Designing a minibinder against a fatty acid-binding protein from Oppia nitens

Our target is the fatty acid-binding protein, brain-like, from Oppia nitens.

Here is the target's sequence: MSIIGNFTKIYTFKSSDNVLAFLMMRGVPNDKAVKWSKLKSGIDIIKEGNLFTIRRYRDIDEQSHDISFELDKEFDETRPNGQTVRSIVVAGGNDGNQLIKTQLGDNETKFVYDFNDNKLVITGTYTSNGLQAQWIYTSTKQLDN

And here is the 65-residue minibinder we start from: NPPGFDPERDSMVRALSRAALQAVSQGLAEDAVVFLAGLVREYATPRQWREFRRALRRARRERAQ

Computed backbone of the complex, before any changes:
């Protein structure tokens, strides 16, 4: 399904790969990087009109970190180390099934959100050197409004 | 467990070593490999560091072939 219309999808954590190295390359302290690399928290994708919200639960206690954006428009977000960066999200994929977020500036990274049926695969890549991390989620239900 | 053994540090060293070796096998930029190897050196025991260096040299040789 393409990313159109108003919806909310709840994604449950399935697996991740190479997250510790990815976080430490960004300067996340080792104790936080170890803890966050083991998180199995879910992610919610919310779209209301032109506004997207990606809600990530960072801790086992389910505190969330939200970013909200419109496609093709730069916005500020905060990295896990507290650094504020400029980001932009564009639509992508051959079937219009991707959101592609670029965090601009130093340590530029690209996050591809690949939506395919009830599966979400997020791949983060450092554009300068190719180091990647991946998170895989499955959708367990879609909220009706 | 040996005196001073830290299972969380040991797990971190193994994960970083794997990431560094994967970076070599995938042909990633050298600065990523150097950075990850530096982290392994920082946290590894002398035995782990020796074993990692041996694995890293092998991976680089195999990649060059």
């Amino acid at each position: 399904m393409s990313i159109i219309g108003n919806f909310t999808k709840i994604y449950t954590f399935k697996s991740s790969d190479n997250v510790l190295a990815f976080l430490m390359m960004r300067g996340v302290p080792n104790d936080k990087a170890v803890k966050w690399s083991k998180l199995k928290s879910g992610i919610d994708i919310i779209k209301e009109g032109n506004l997207f919200t990606i809600r990530r639960y960072r801790d086992i206690d389910e505190q969330s970190h939200d970013i909200s954006f419109e496609l093709d428009k730069e916005f500020d977000e905060t990295r896990p180390n507290g650094q504020t960066v400029r980001s932009i999200v564009v639509a992508g994929g051959n079937d219009g099934n991707q959101l592609i977020k670029t965090q601009l500036g130093d340590n530029e990274t690209k996050f591809v959100y690949d939506f395919n049926d009830n599966k979400l695969v997020i791949t983060g890549t450092y554009t300068s050197n190719g180091l990647q991390a991946q998170w895989i989620y499955t959708s367990t239900k879609q909220l009706d409004n | 467990n040996p005196p001073g053994f830290d299972p969380e540090r040991d797990s971190m060293v193994r994960a970083l070593s794997r990431a560094a070796l994967q970076a070599v096998s995938q042909g990633l930029a050298e600065d990523a490999v150097v950075f990850l190897a530096g982290l392994v050196r920082e946290y590894a025991t002398p035995r782990q560091w020796r074993e990692f260096r041996r694995a890293l040299r092998r991976a680089r040789r195999e990649r060059a072939q």

None of these binders has been made or tested, so every structure and every effect on binding is a computed prediction.

We begin with two swaps in the binder, A29L and Y43H. A29 sits in a loop against the target's N129, and Y43, on helix 2, rests on the target's N30. Relative to the starting design, the pair is predicted to disfavor complex formation, so the start remains the running best. L29 still meets N129, H43 hydrogen-bonds to N30, and the binder's M12 gains contact with the target's M24. New contacts evidently don't guarantee a better design, and these don't explain the loss.

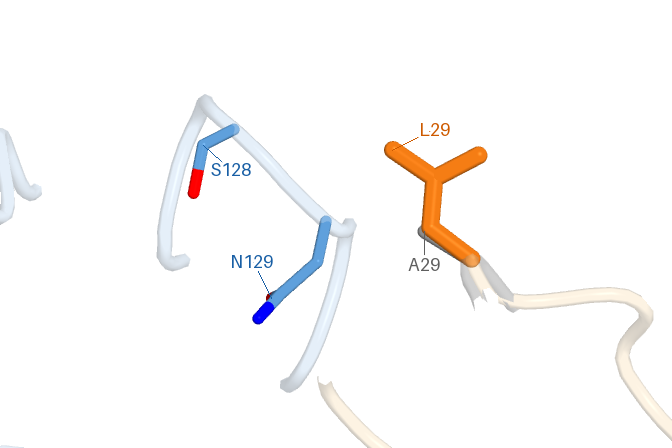
A29L is shown beside the target's S128 and N129, with the old side chain in gray, the new one in orange and target residues in blue. Here and below, any dashes link polar atoms that lie close in one sampled model; only those that persist from model to model count as bonds in the text.

Round two brings L28Y and F35L. The binder's L28, in the loop, lies against the target's G130 and L131, while F35, on helix 2, covers the target's M24 and M25. If the binder takes on both, its engagement is expected to be badly impaired, and we keep neither. The variant has no reliable predicted placement on the target. Tyrosine may be too bulky for the first spot, or leucine too small for the second.

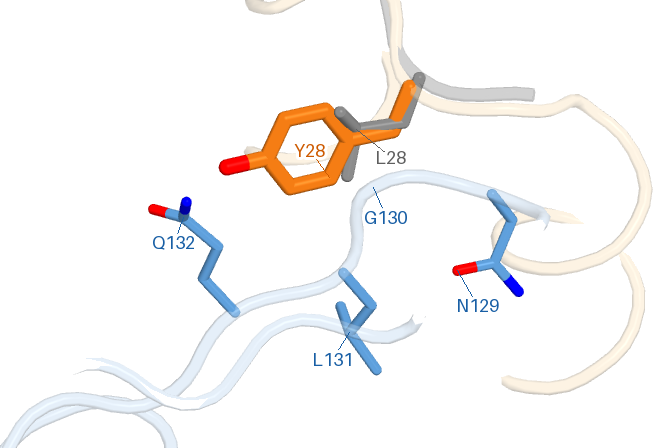
L28Y, laid onto the earlier design's pose, appears with the target's N129, G130, L131 and Q132.

Next come A19P and L39V. On binder helix 1, A19 just grazes the target's N18 and A21, and on helix 2, L39 leans on the target's M24. For this variant, predicted affinity falls far below the running best. No convincing complex emerges. Proline lacks the backbone hydrogen that a helix relies on, which makes it a natural suspect, though the shorter valine could also fall short of M24.

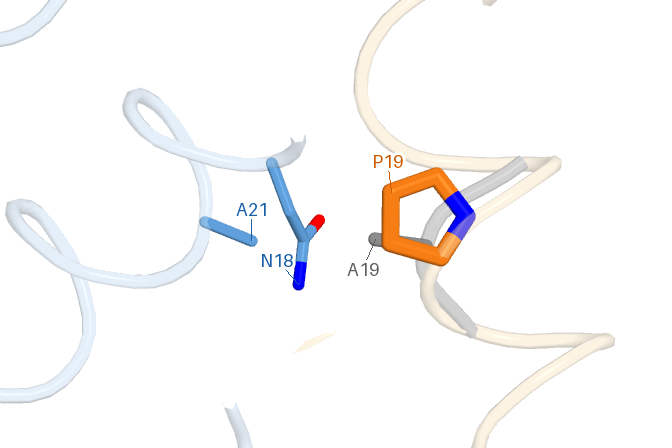
A19P is shown next to the target's N18 and A21.

Round four tries L16Y and A32Y. The binder's L16, on helix 1, nestles among the target's L20, A21 and M24, and A32, on helix 2, meets the target's N129. The predicted outcome is a large loss of affinity, so we stay with the starting design. The binder's position becomes uncertain. Both sites already touch the target, and there may be no room for an aromatic ring at one or both.

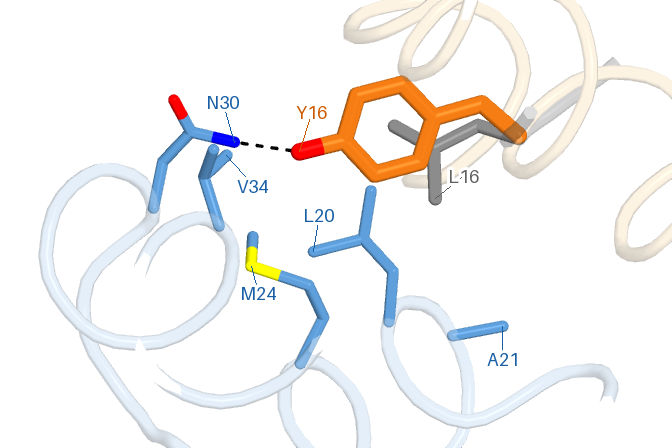
L16Y is drawn among the target's L20, A21, M24, N30 and V34.

Now take Q22R with Y43L. Q22, on binder helix 1, only brushes the target's N18, and Y43 rests on the target's N30. The prediction flags this pair as probably tighter than the running best, and both swaps carry forward. R22 forms a salt bridge with the target's D17. L43 hardly reaches N30, but the binder's M12 now touches both N30 and M24 of the target. Pairing a long, positive side chain with an aspartate plausibly helps, and removing the ring may let M12 settle in, though we can't divide the credit.

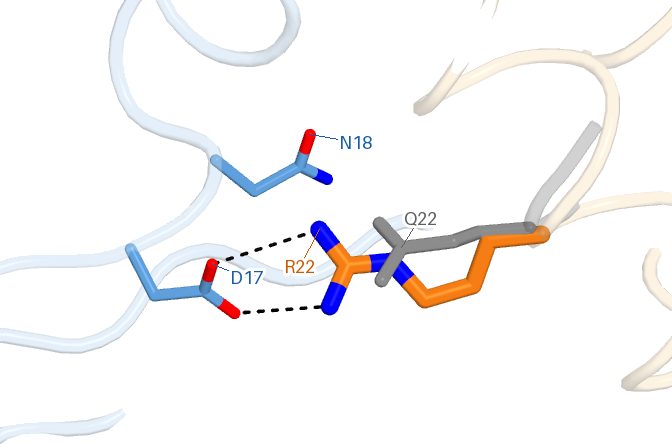
Q22R is shown with the target's D17 and N18.

Round six is a single swap, E51D, on binder helix 3, where the glutamate has no lasting contact with the target. Relative to the running best, it seems to leave modelled complex formation about the same, and it isn't kept. The aspartate finds no steady partner either, and trading one acid for another away from the interface presumably changes little.

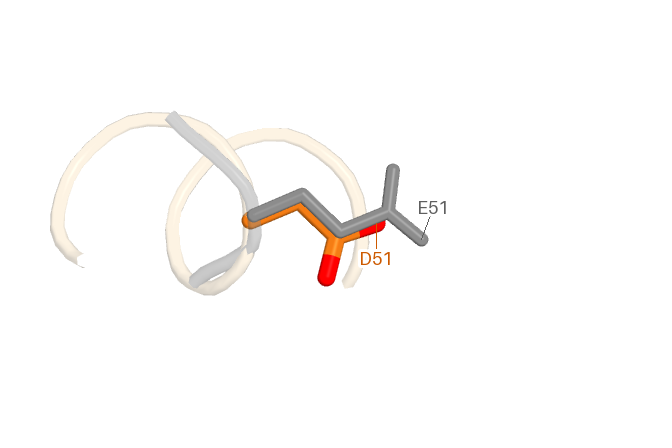
E51D is shown with no target residue near enough to draw.

Then we have L36A, on binder helix 2, where the leucine presses against the target's A21. If the binder takes on this swap, its engagement is predicted to be severely impaired, so L36 stays. No dependable bound arrangement is found. With only one change, we can pin the loss on this position, and the likely reason is that alanine is too short to supply the leucine's hydrophobic packing.

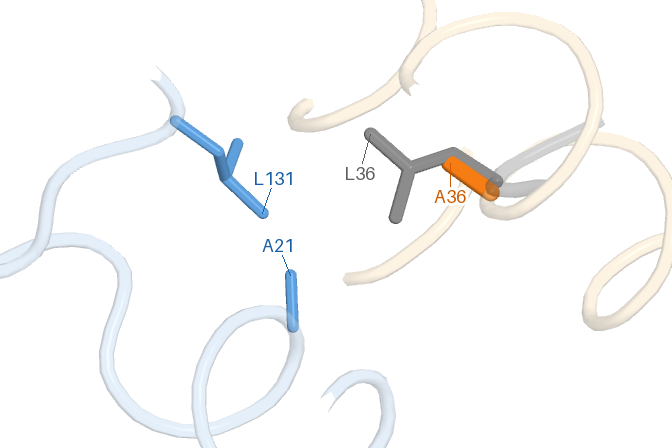
L36A appears beside the target's A21 and L131.

Round eight combines L16M and R22K on binder helix 1. L16 touches the target's L20, A21 and M24, and R22 pairs with the target's D17. For this variant, computed affinity drops steeply relative to the running best. K22 keeps the salt bridge, while M16 holds on to L20 and A21 but loses M24. That suggests leucine's branched shape suits this patch better, although lysine may also be an imperfect substitute for arginine.

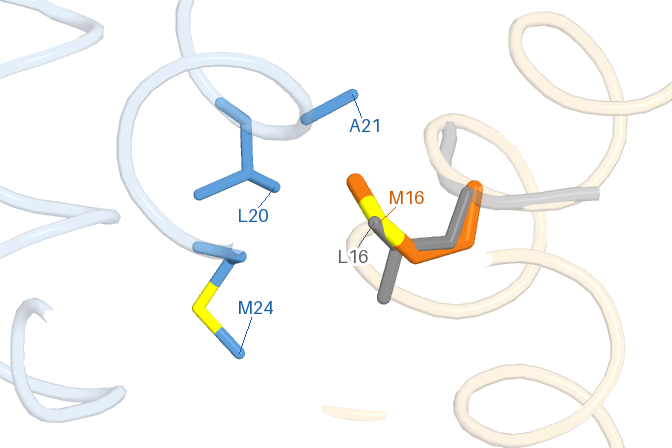
L16M is drawn with the target's L20, A21 and M24.

In round nine, F35Y and L36D change neighbors on binder helix 2. F35 lies over the target's M24 and M25, and L36 against its A21. The predicted outcome is a large loss of affinity, and both swaps are dropped. We get no trustworthy view of the contacts, but a hydroxyl and a charge are being offered to a greasy surface. Burying an aspartate is usually costly, and having seen L36A, we might suspect that losing the leucine is enough.

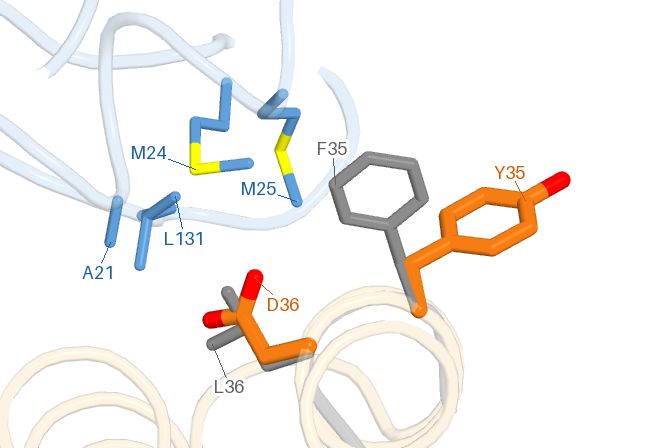
F35Y and L36D, laid onto the earlier design's pose, are shown with the target's A21, M24, M25 and L131.

Next are R22M and D31G. The binder's R22 makes the salt bridge to the target's D17, and the binder's D31, on helix 2, skims the target's N129. This pair is flagged in the prediction as probably much looser than the running best. The binder can't be placed with any assurance. Methionine has no charge to offer D17, and glycine tends to destabilize a helix, so either could be responsible.

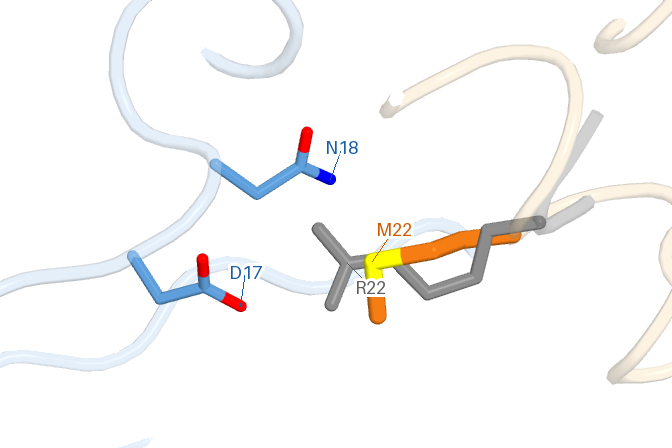
R22M appears alongside the target's D17 and N18.

Round eleven pairs A15L with L28S. A15, on binder helix 1, lightly touches the target's L20, and the binder's L28 sits on the target's G130 and L131. Relative to the running best, the pair is predicted to strongly disfavor complex formation. No well-defined complex comes out. Leucine might crowd position 15, and serine would probably give up the nonpolar packing at 28.

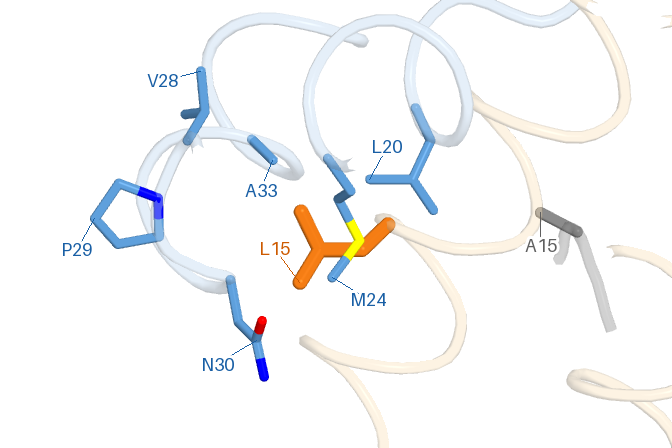
A15L, laid onto the earlier design's pose, is shown near target residues including L20, M24 and N30.

Now consider A19I and L43I. The binder's A19 grazes the target's N18 and A21, and L43 has only a glancing contact with the target's N30. If the binder takes on both, its modelled engagement will likely be greatly impaired, and the running best stands. The bound geometry is left unresolved. Isoleucine branches right beside the backbone, which could be awkward at either of these helical sites.

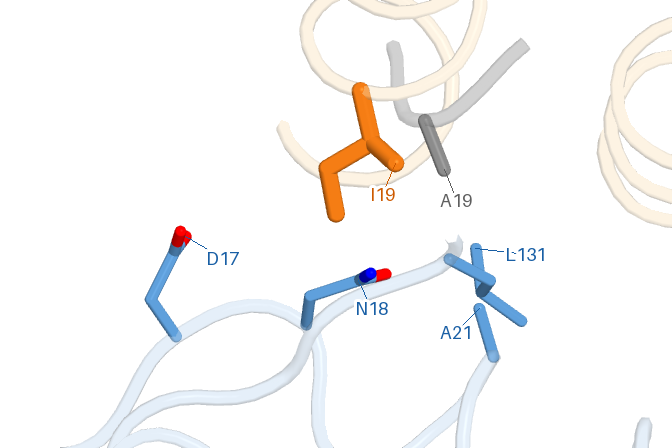
A19I is drawn with the target's D17, N18, A21 and L131.

Round thirteen tests A32V alone, on binder helix 2, where the alanine meets the target's N129. For this variant, predicted affinity falls relative to the running best. The valine keeps N129 and also reaches the target's M25. But the binder's L28 loses the target's L131, and a backbone-to-backbone hydrogen bond present in the running best, between the binder's A29 and the target's N129, disappears. The extra bulk seems to buy a local contact at the price of unseating the neighboring loop.

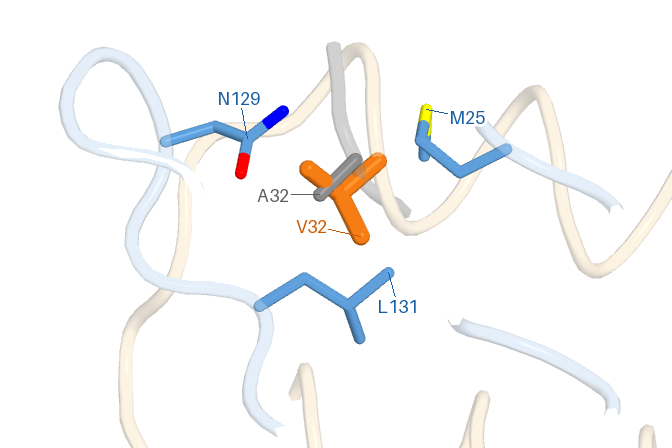
A32V is shown with the target's M25, N129 and L131.

We return to binder helix 1 with A19W, replacing the alanine that brushes the target's N18 and A21. The predicted outcome is a large loss of affinity, and the swap is set aside. The variant finds no clear seat on the target. This time position 19 alone is responsible, probably because there is too little room for tryptophan, a reading that would also fit the isoleucine variant.

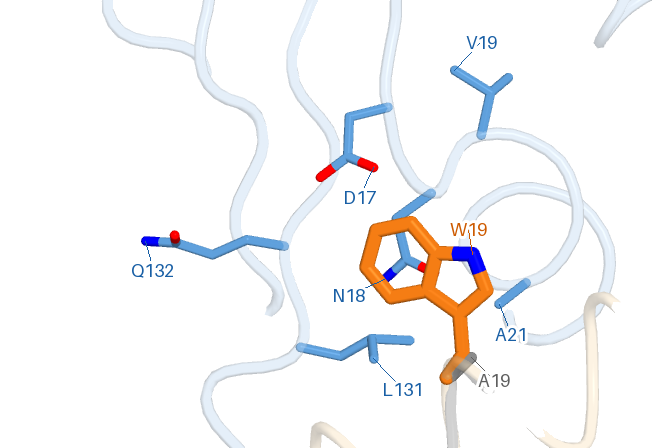
A19W, laid onto the earlier design's pose, appears among target residues including D17, N18, A21 and L131.

Round fifteen brings E8A and A29V. E8, on binder helix 1, pairs with the target's K38 in the starting design, but in the running best it lies against the target's V34. The binder's A29 touches the target's N129 and makes that backbone hydrogen bond. The prediction flags the pair as probably far looser than the running best. A8 has no steady contact, V29 touches N129 without the hydrogen bond, and the binder's M12 loses the target's M24. Valine may shift the loop out of alignment, though the lost packing at position 8 could matter too.

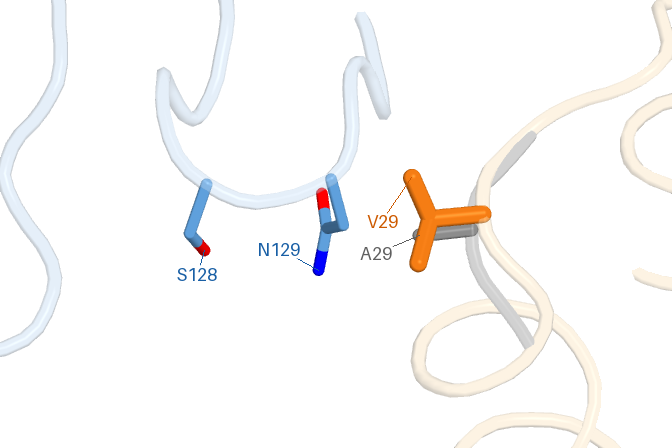
A29V is drawn beside the target's S128 and N129.

Next come S11E and A19S, both on binder helix 1. S11 has no lasting contact with the target, and A19 grazes the target's N18 and A21. Relative to the running best, the pair is predicted to favor complex formation, and both swaps carry forward. E11 forms a salt bridge with the target's K38, and S19 hydrogen-bonds to N18. Glutamate supplies reach and charge, while serine apparently adds a hydroxyl without overfilling a tight spot. Either or both may account for the gain.

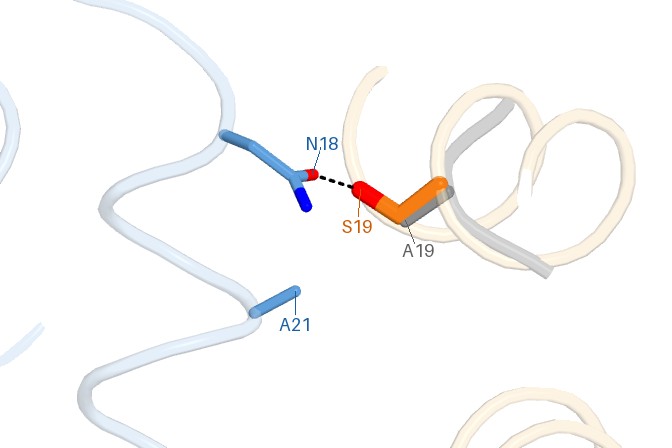
A19S is shown with the target's N18 and A21.

Round seventeen tries V34E and R53E. This is the binder's own V34, on helix 2, and like R53 on helix 3, it makes no consistent contact with the target. If the binder takes on these swaps, its engagement is expected to be roughly preserved, and the running best doesn't change. Neither glutamate picks up a steady partner, which is presumably why a sizable change in charge matters so little.

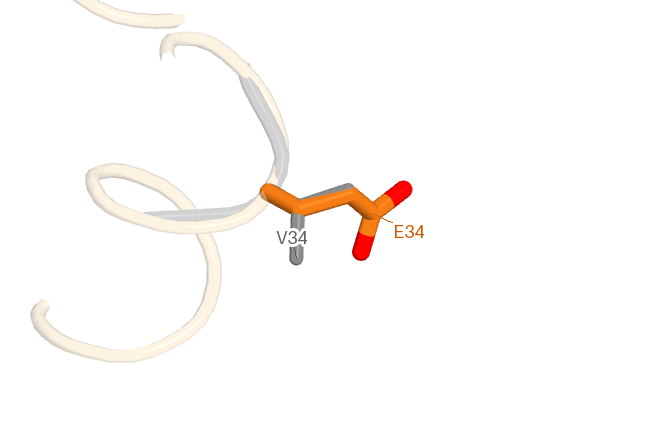
The binder's V34E is shown with no target residue close enough to include.

Now we have E8M, on binder helix 1, where the glutamate lies against the target's V34. For this variant, predicted affinity rises, and it becomes the running best. M8 keeps that contact and also rests against the target's D31. Methionine probably makes a better neighbor for valine, and it removes a negative charge near an aspartate. With the binder's E11 already serving the target's K38, that charge may have little left to do.

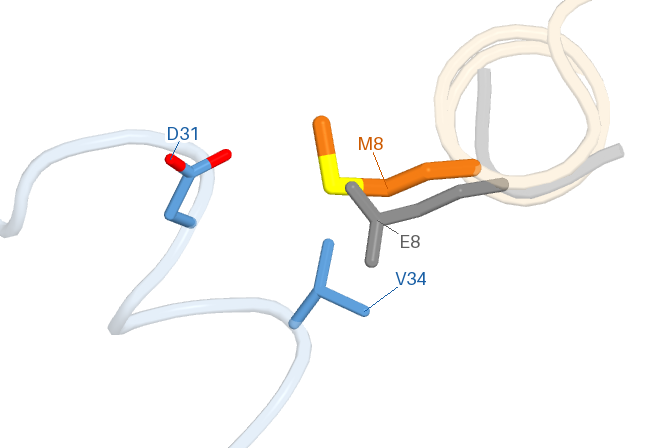
E8M appears with the target's D31 and V34.

Round nineteen combines A29E and F35L. The binder's A29 touches and hydrogen-bonds to the target's N129, and F35 spans the target's M24 and M25. The predicted outcome is a large loss of affinity, so neither is kept. E29 still touches N129 but loses the backbone bond, and L35 reaches only M25. The binder's L36 gains the target's M25, while L16 loses the target's L20. The binder seems to shift as a whole, and either swap could be the cause.

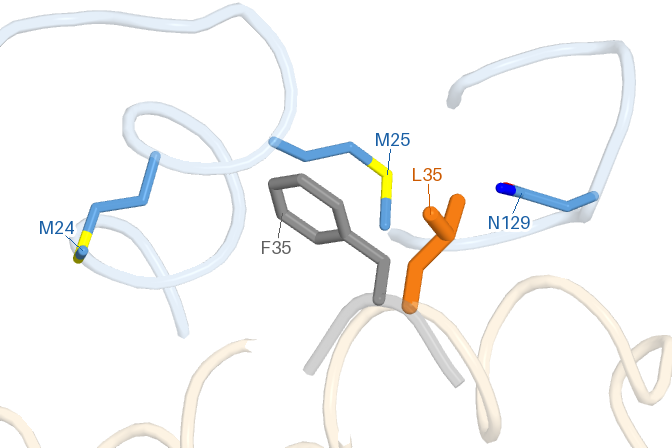
F35L is drawn with the target's M24, M25 and N129.

The best design overall is therefore the one from round eighteen. It carries E8M, S11E, A19S, Q22R and Y43L, its interface is modelled with confidence, and it is predicted to bind far better than the start.

Here is its sequence: NPPGFDPMRDEMVRALSRSALRAVSQGLAEDAVVFLAGLVRELATPRQWREFRRALRRARRERAQ

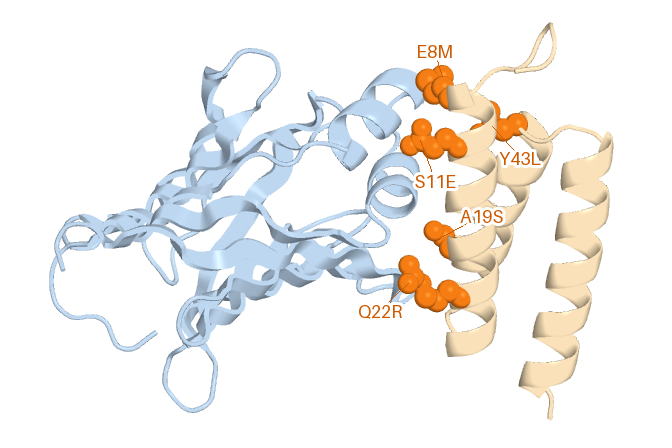
The whole final complex is shown with the target in pale blue, the binder in pale orange and the side chains that differ from the start as orange spheres.

So what does this target want from a binder? The predictions favor a hydrophobic center, with the binder's M12, L16, F35, L36 and L39 covering the target's helical patch of L20, A21, M24 and M25. The evidence is most direct for leucine at 36, while paired swaps suggest keeping leucine at 16 and phenylalanine at 35. Beside that center, they favor leucine at binder position 28 against the target's G130 and L131, and alanines at 29 and 32, which appear to let the loop hydrogen-bond to the backbone of the target's N129.

The predicted gains come around the edges. On binder helix 1, they go with methionine at 8 against the target's D31 and V34, glutamate at 11 for its K38, a small hydrogen-bonding serine at 19 for its N18, and arginine at 22 for its D17, along with leucine at 43 on helix 2. Of these, only the methionine is tested on its own.

The predictions argue against shrinking or charging the hydrophobic center, putting bulk or proline at binder position 19, and enlarging 29 or 32, and they show little to gain from the swaps tried away from the interface. What they favor is a snug nonpolar center, small residues where the two proteins come close, and matching charges and hydrogen bonds around the rim.